# Mutating a minibinder against restriction endonuclease subunit S

The target is bacterial restriction endonuclease subunit S, possibly a single domain of it.

Target sequence: MFGDEKRYPSKSIAEVANICRGASPRPISDYLTEDVNGVNWIKIGDISIDDIYVTHTAEKITKEGAKKSRYVTPGDFILSNSMSFGRPYILGIEGCVHDGWLIISDYQESLNTLFFYYELRANQVQSQFNALANGTTVENLNTDLVKGVNIIVPSIELQNEFADYAQFCDKLKFEVQKLVKNHLKYIYI

Starting binder: MTEEEKRAVLEELRRVIRAHLKRKLEEYAGNKDSPPYRYFQSVILDVTTERSVEGLVNNGLWDELQ

Predicted structure:
């Protein structure tokens, strides 16, 4: 990510964060609710592959169901535990998380949220996930695998600078789309 | 359009997009030696591959250019 990563402190994810698995109350149909005061029920189907943030859910569960699940808050990460193993998403809402996800929380003393998002997506981390996933059963070892993954932990100032650049570059997507459209119109005229 | 003409349009778009992104990032940067600046400078090449730019114009845009 920053070229010579040996220049930066390196830690395992377990050294800077809490990692656990989601949980589903069973049978889920007993706990689904239409109550506006219900708890958001976060499932794989609520997320598009290109999303950074989880901002809404199709379903809610009762507070009784939530006691049998895992609660998350805005800023927590969920990590795919399936075909796209290792793909991170940031919670923009609070709720409970299906047992098909891993949850990463309690990292903010060490890591800027957006910096951590891009680090988890980077080839250095993704290659560690891919190498470990090929050799093991998915469920129990996935939590242990994520705990052992090595990341860099640069100064918070550098992480914040990175996050600012990332946000700036994300805004350029709209400029590129407009540029392409205008340039194609120019060729036709 | 012929395949040769489409390829030429894509190459022009890649050049135009790269120049725009490079200019915008340089104008934004306070310190051009910073690791974040260098990282996002390199990302410009990754997002302007022929395949990436082709994706921006596909799904019927070639027909609209007719």
């Amino acid at each position: 990510m920053f070229g010579d990563e040996k220049r930066y402190p390196s830690k395992s994810i377990a050294e800077v964060a809490n990692i656990c698995r989601g949980a589903s109350p069973r049978p889920i149909s007993d706990y689904l609710t239409e109550d506006v005061n219900g708890v958001n029920w976060i499932k794989i189907g609520d997320i598009s592959i290109d999303d950074i943030y989880v901002t809404h859910t199709a379903e809610k569960i009762t507070k009784e169901g939530a006691k049998k699940s895992r609660y998350v808050t805005p800023g927590d990460f969920i990590l795919s535990n399936s075909m796209s193993f290792g793909r991170p998403y940031i919670l923009g809402i609070e709720g409970c998380v299906h047992d098909g996800w891993l949850i990463i929380s309690d990292y903010q003393e060490s890591l800027n949220t957006l910096f951590f998002y891009y680090e988890l997506r980077a080839n250095q981390v993704q290659s560690q996930f891919n190498a470990l996933a090929n050799g093991t059963t998915v469920e129990n070892l996935n939590t242990d695998l994520v705990k052992g993954v090595n990341i860099i932990v640069p100064s918070i100032e550098l992480q914040n600078e990175f996050a600012d650049y990332a946000q700036f570059c994300d805004k350029l997507k709209f400029e590129v789309q407009k540029l392409v459209k205008n340039h194609l119109k120019y060729i036709y005229i | 359009m012929t395949e040769e003409e489409k390829r030429a349009v894509l190459e022009e778009l890649r050049r135009v997009i790269r120049a725009h992104l490079k200019r915008k990032l340089e104008e934004y940067a306070g310190n051009k030696d910073s690791p974040p600046y260098r990282y996002f400078q390199s990302v410009i090449l990754d997002v302007t591959t022929e395949r990436s730019v082709e994706g921006l114009v596909n799904n019927g845009l070639w027909d609209e250019l007719q």

Every structure and binding outcome here is predicted from a model of the interface, not measured.

Step 1. In the binder's first helix, L13 rests against target V180, H183 and L184. What does L13N do? Result: It is predicted to be very harmful, and the starting design remains the baseline. No reliable binding arrangement emerges, probably because a polar amide suits this largely hydrophobic patch poorly.

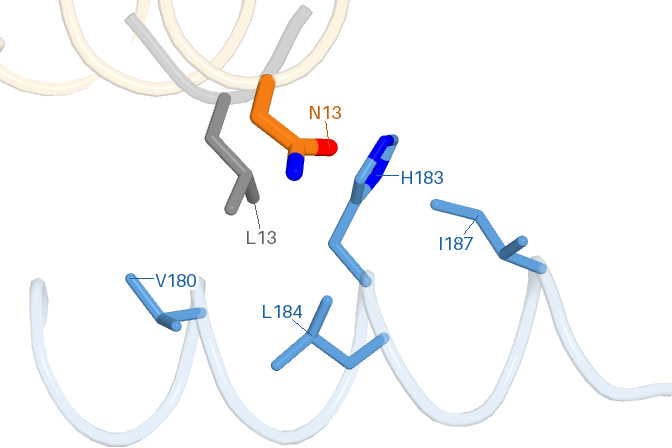
Binder L13N is overlaid on the earlier pose near target V180, H183 and L184, with the old side chain gray, the new one orange and target residues blue. Only one of the repeated predictions is pictured each time, with dashes for its possible hydrogen bonds; the text follows the consensus of the predictions, so the two can differ.

Step 2. Early in the binder's second helix, P36 touches target L158, E161, F162 and Y165. How does P36S fare? Result: The mutation is predicted to be helpful and enters the baseline. Serine gives up L158, keeps the other contacts and hydrogen-bonds to the backbone of target F162. That bond, which proline cannot donate, may explain the gain.

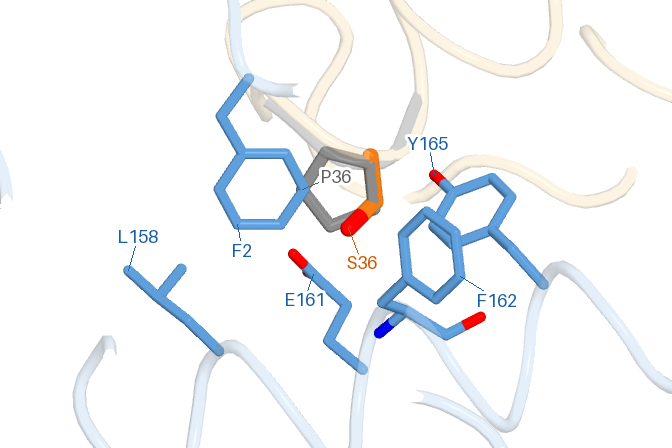
Binder P36S is shown with target L158, E161, F162 and Y165.

Step 3. Binder Y28 hydrogen-bonds to the backbone of target D164 and lies against Y165 and F168. Binder F40 covers target F162, Y165, A166 and C169, while L61, in the third helix, meets target L184. What follows from Y28F+F40M+L61T? Result: The set is predicted to be very harmful and is dropped. F28 lacks the hydrogen bond, M40 keeps only target Y165 and C169, and T61 leaves target L184. Thinner packing may outweigh new contacts from binder W62, but no single mutation can be blamed.

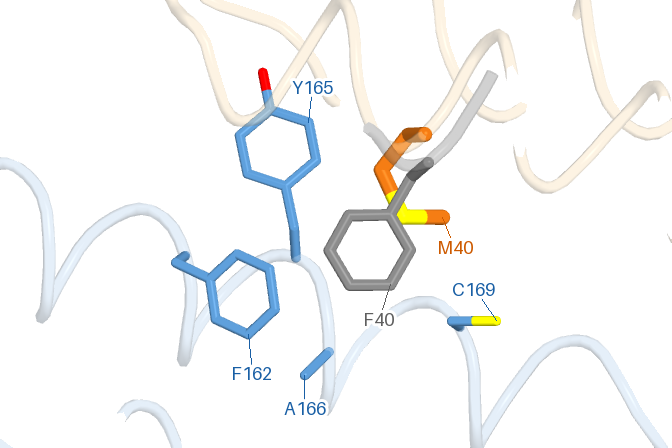
Binder F40M is shown with target F162, Y165, A166 and C169.

Step 4. What happens with L13K, at the binder leucine that meets target V180, H183 and L184? Result: The model predicts great harm and finds no dependable pose, so leucine stays. Lysine has a long carbon chain, but burying its charged tip here is probably costly.

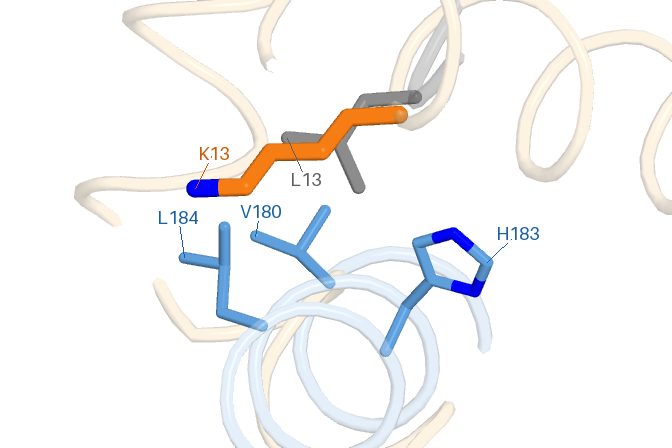
Binder L13K is overlaid on the earlier pose near target V180, H183 and L184.

Step 5. Binder H20, in the first helix, hydrogen-bonds to target E175 and leans on L179. What is the effect of H20L? Result: It is predicted to be very harmful, with no trustworthy pose, and is set aside. Leucine offers neither a hydrogen bond nor a flat ring, and either loss could matter.

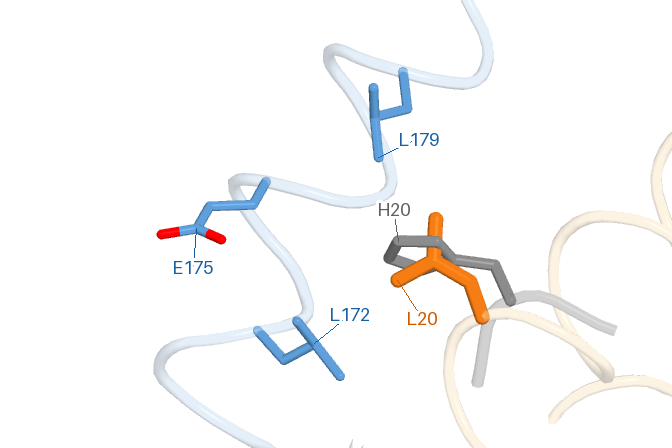
Binder H20L is shown with target L172, E175 and L179.

Step 6. Binder H20 contacts target E175 and L179, binder Y28 contacts target D164, Y165 and F168, and the binder's terminal Q66 grazes target Y188. How does H20F+Y28R+Q66E compare? Result: The trio is predicted to be harmless, but brings no gain and is not kept. F20 lies against target E175, V176 and L179, R28 retains target Y165 and F168, and E66 remains peripheral. Both hydrogen bonds go, as does binder K24's salt bridge to target E175. A ring at position 20 may matter more than its hydrogen bond, although the other mutations could be compensating.

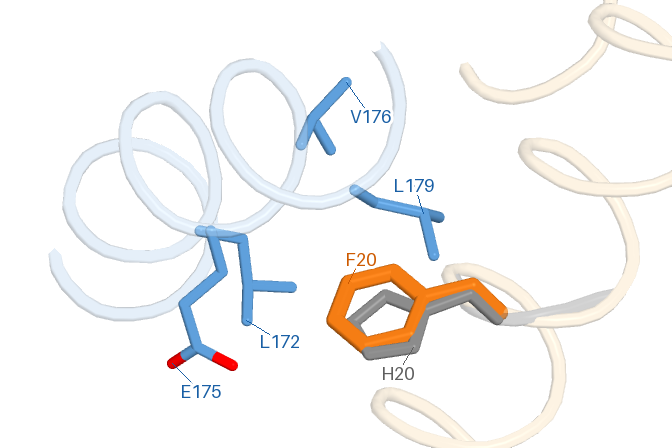
Binder H20F is shown with target L172, E175, V176 and L179.

Step 7. Binder L21 sits against L172 and V176 on a target helix. What comes of L21A? Result: Severe harm is predicted, and the baseline stands. The model cannot place the binder with confidence, perhaps because alanine is too short to fill this hydrophobic contact.

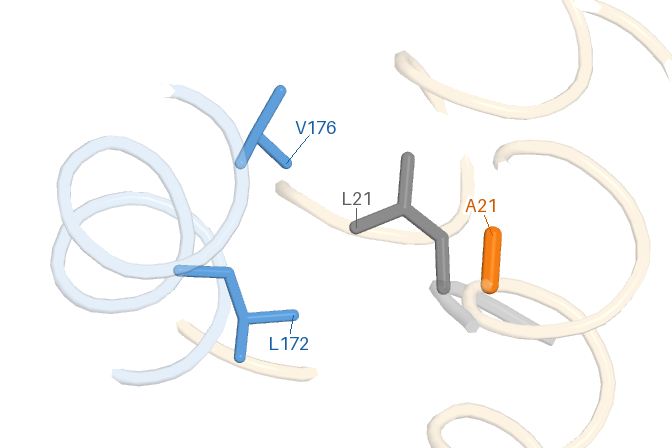
Binder L21A is overlaid on the earlier pose near target L172 and V176.

Step 8. Binder F40 spans target F162, Y165, A166 and C169. What does F40L do on its own? Result: This too is predicted to be very harmful, leaving no convincing pose, so phenylalanine stays. Hydrophobicity alone seems insufficient, and the target's aromatic patch may need a broad ring against it.

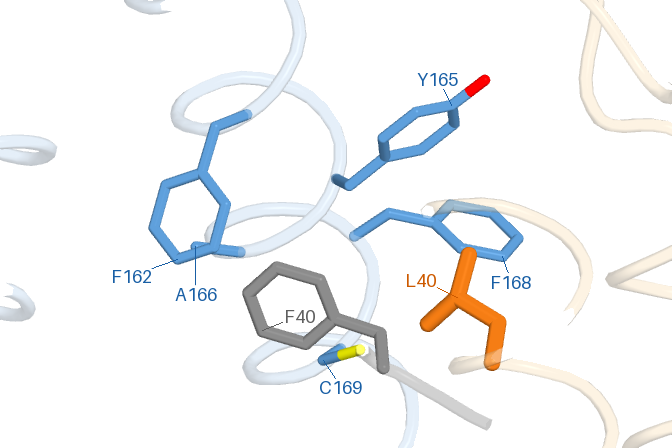
Binder F40L is shown with target F162, Y165, A166 and C169.

Step 9. Binder L13 and I17 together cover target V176, V180, H183 and L184, while binder S36 meets target E161, F162 and Y165. Where does L13Y+I17S+S36E lead? Result: The combination is predicted to be very harmful and is discarded. The binder adopts a different pose, with Y13 against target C169, L172, K173 and V176, and with S17 and E36 scarcely in contact. Disrupted hydrophobic packing and an acid introduced near target E161 are both plausible causes.

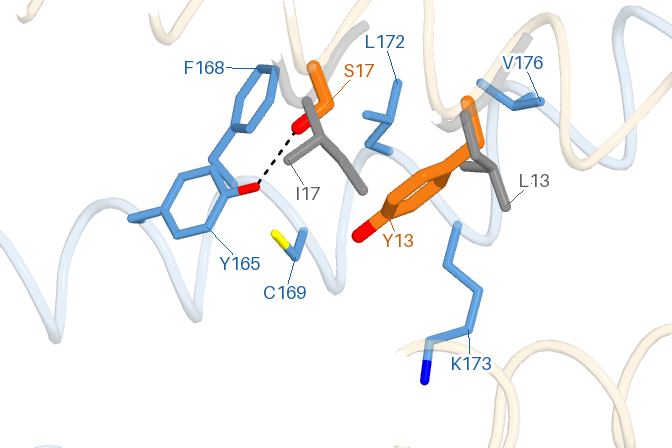
Binder L13Y and I17S are shown near target Y165, F168, C169, L172, K173 and V176, with the old binder overlaid on the new pose.

Step 10. Binder L21 touches target L172 and V176, binder S36 bonds to the backbone of target F162, and binder Y37 rests on target Y165. What about L21R+S36D+Y37P? Result: Predicted to be very harmful, the set yields no reliable pose and goes no further. Any of the three could contribute: a charge on a hydrophobic patch, an acid beside target E161, or a proline within a helix.

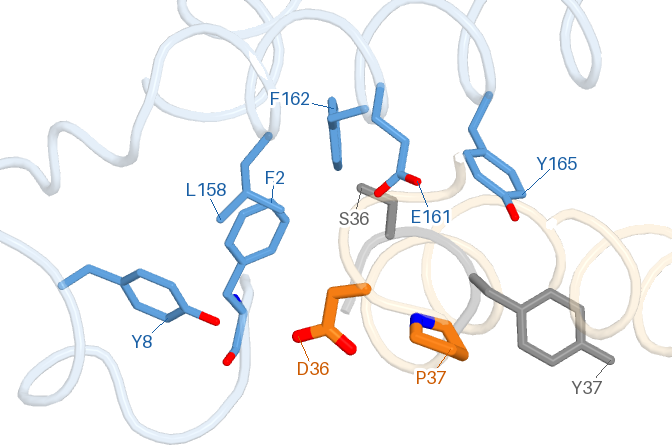
Binder S36D and Y37P are overlaid on the earlier pose near target E161, F162 and Y165.

Step 11. Binder E12 touches target H183, binder L13 meets target V180, H183 and L184, and binder Y28 reaches target D164, Y165 and F168. How does E12L+L13F+Y28K perform? Result: The prediction is great harm, with no credible pose, and the baseline holds. Phenylalanine may fit poorly where leucine sat, but the accompanying mutations prevent a firm conclusion.

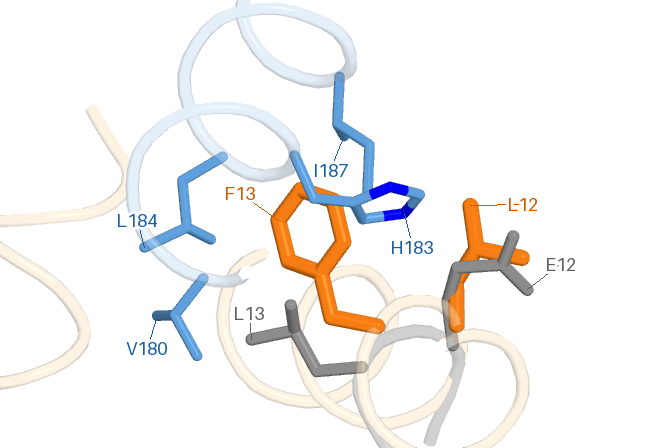
Binder L13F and E12L are overlaid on the earlier pose near target V180, H183 and L184.

Step 12. Binder Y28 and Y37 both touch target Y165, with Y28 also reaching target D164 and F168. Binder L56, in the second helix, only brushes target V176. What does Y28R+Y37F+L56E bring? Result: The set is predicted to be helpful, and all three mutations join the baseline. The pose shifts: R28 lies against target Y165 and F168, F37 has no consistent contact, and E56 meets target V180. Binder E12 gains a hydrogen bond to target H183 and binder L25 reaches target C169, while some other contacts lapse. The gain may come from this reseating as a whole, and cannot be assigned to one mutation.

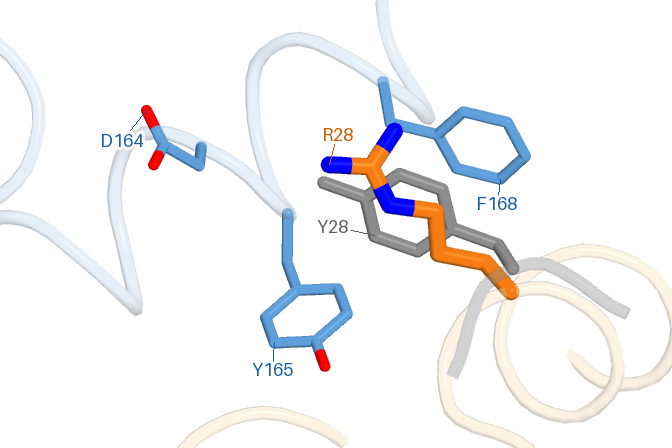
Binder Y28R is shown with target D164, Y165 and F168.

Step 13. Binder V16, in the first helix, now touches target L179 and H183. What difference does V16L make? Result: It is predicted to be harmless, without improvement, so valine stays. Leucine meets the same target residues, suggesting that there is room for its extra carbon but little to gain from it.

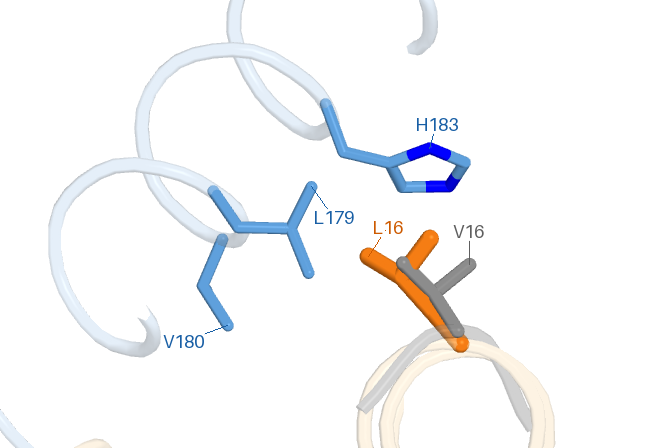
Binder V16L is shown with target L179, V180 and H183.

Step 14. In the binder's second helix, Y39 contacts target F2, Y8 and I152. How does Y39W turn out? Result: The predicted effect is neutral, and the baseline is unchanged. Tryptophan keeps target I152, trades F2 and Y8 for E5 and F115, and hydrogen-bonds to E5. The gains and losses seem to cancel.

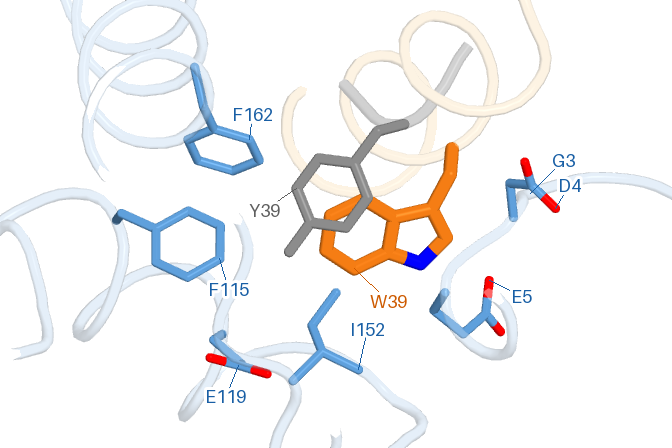
Binder Y39W is shown with target E5, F115 and I152.

Step 15. Binder V16 meets target L179 and H183, binder A29 touches target Y165, and binder S42 skims target F2. What happens with V16G+A29L+S42R? Result: Together they are predicted to be harmless, though no better, and are not adopted. G16 and R42 hardly reach the target, while L29 keeps target Y165. Binder E12 and H20 lose their hydrogen bonds, but new packing, including binder F37 against target L158 and E161, may compensate.

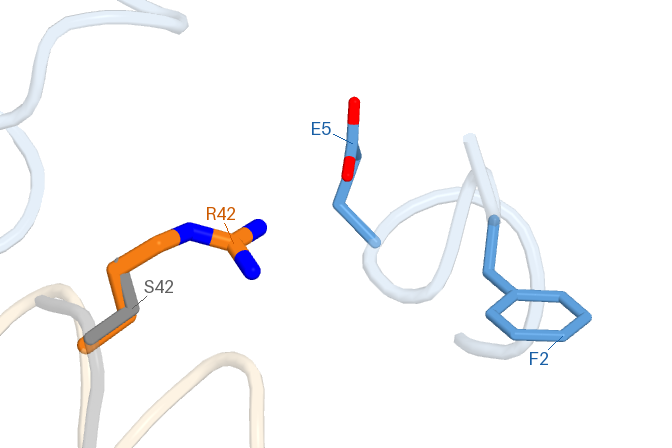
Binder S42R is shown with target F2 and E5.

Step 16. In the current pose, binder F40 touches target F162, binder E56 meets target V180, and binder L65 grazes target L184 and Y188. What does F40Y+E56D+L65M do? Result: Predicted binding is about the same, so this harmless set is not carried forward. Y40 keeps a ring against target F162, the shorter D56 nearly loses touch, and M65 settles against target L184, Y188 and I189. These small changes may offset one another.

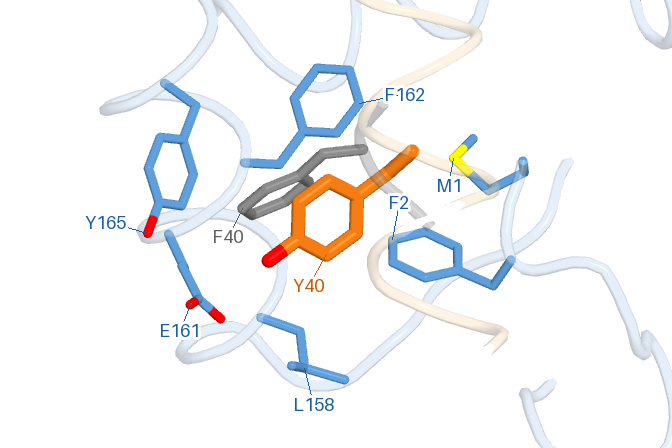
Binder F40Y is shown with target F2, L158, E161, F162 and Y165.

The best design is the baseline from step 12, carrying P36S+Y28R+Y37F+L56E. It is predicted to bind far better than the starting design, with a confidently modelled interface.

Final binder: MTEEEKRAVLEELRRVIRAHLKRKLEERAGNKDSPSFRYFQSVILDVTTERSVEGEVNNGLWDELQ

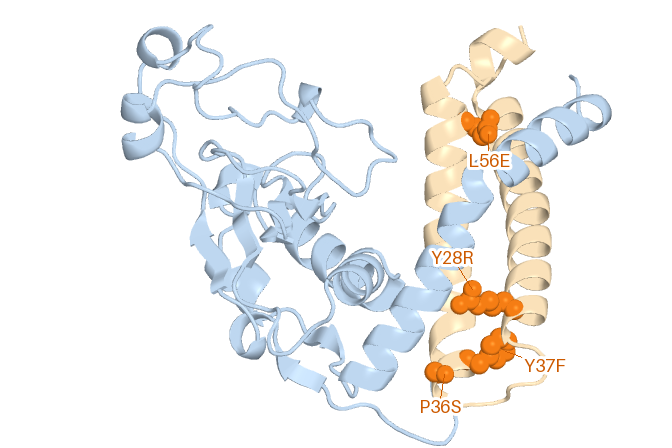
The final complex shows the target in pale blue and the binder in pale orange, with side chains that differ from the start as orange spheres.

What does this target want from a binder? The predictions favor hydrophobic side chains along the target's helical face from F162 to L184. Leucine suits binder positions 13 and 21, with I17 between them, against target L172, V176, V180 and L184. Rings appear preferred at binder position 40, against target F162, and at position 20, beside target E175 and L179. A small polar serine at binder position 36 is favored over proline, and in the final model it hydrogen-bonds to target E161.

That model also has salt bridges from binder K24, K32 and R51 to target E175, E161 and D170, respectively, and from binder E54 to target R87 and R121, although no step tests these residues directly. Binder positions 16 and 39 accept larger hydrophobic side chains without predicted gain, and arginine can replace tyrosine against target Y165 and F168.

The predictions argue against asparagine or lysine at binder position 13, alanine at 21, and leucine in place of the ring at 20 or 40. Aromatics at 13 and acids at 36 also look risky, but they appear only alongside other mutations.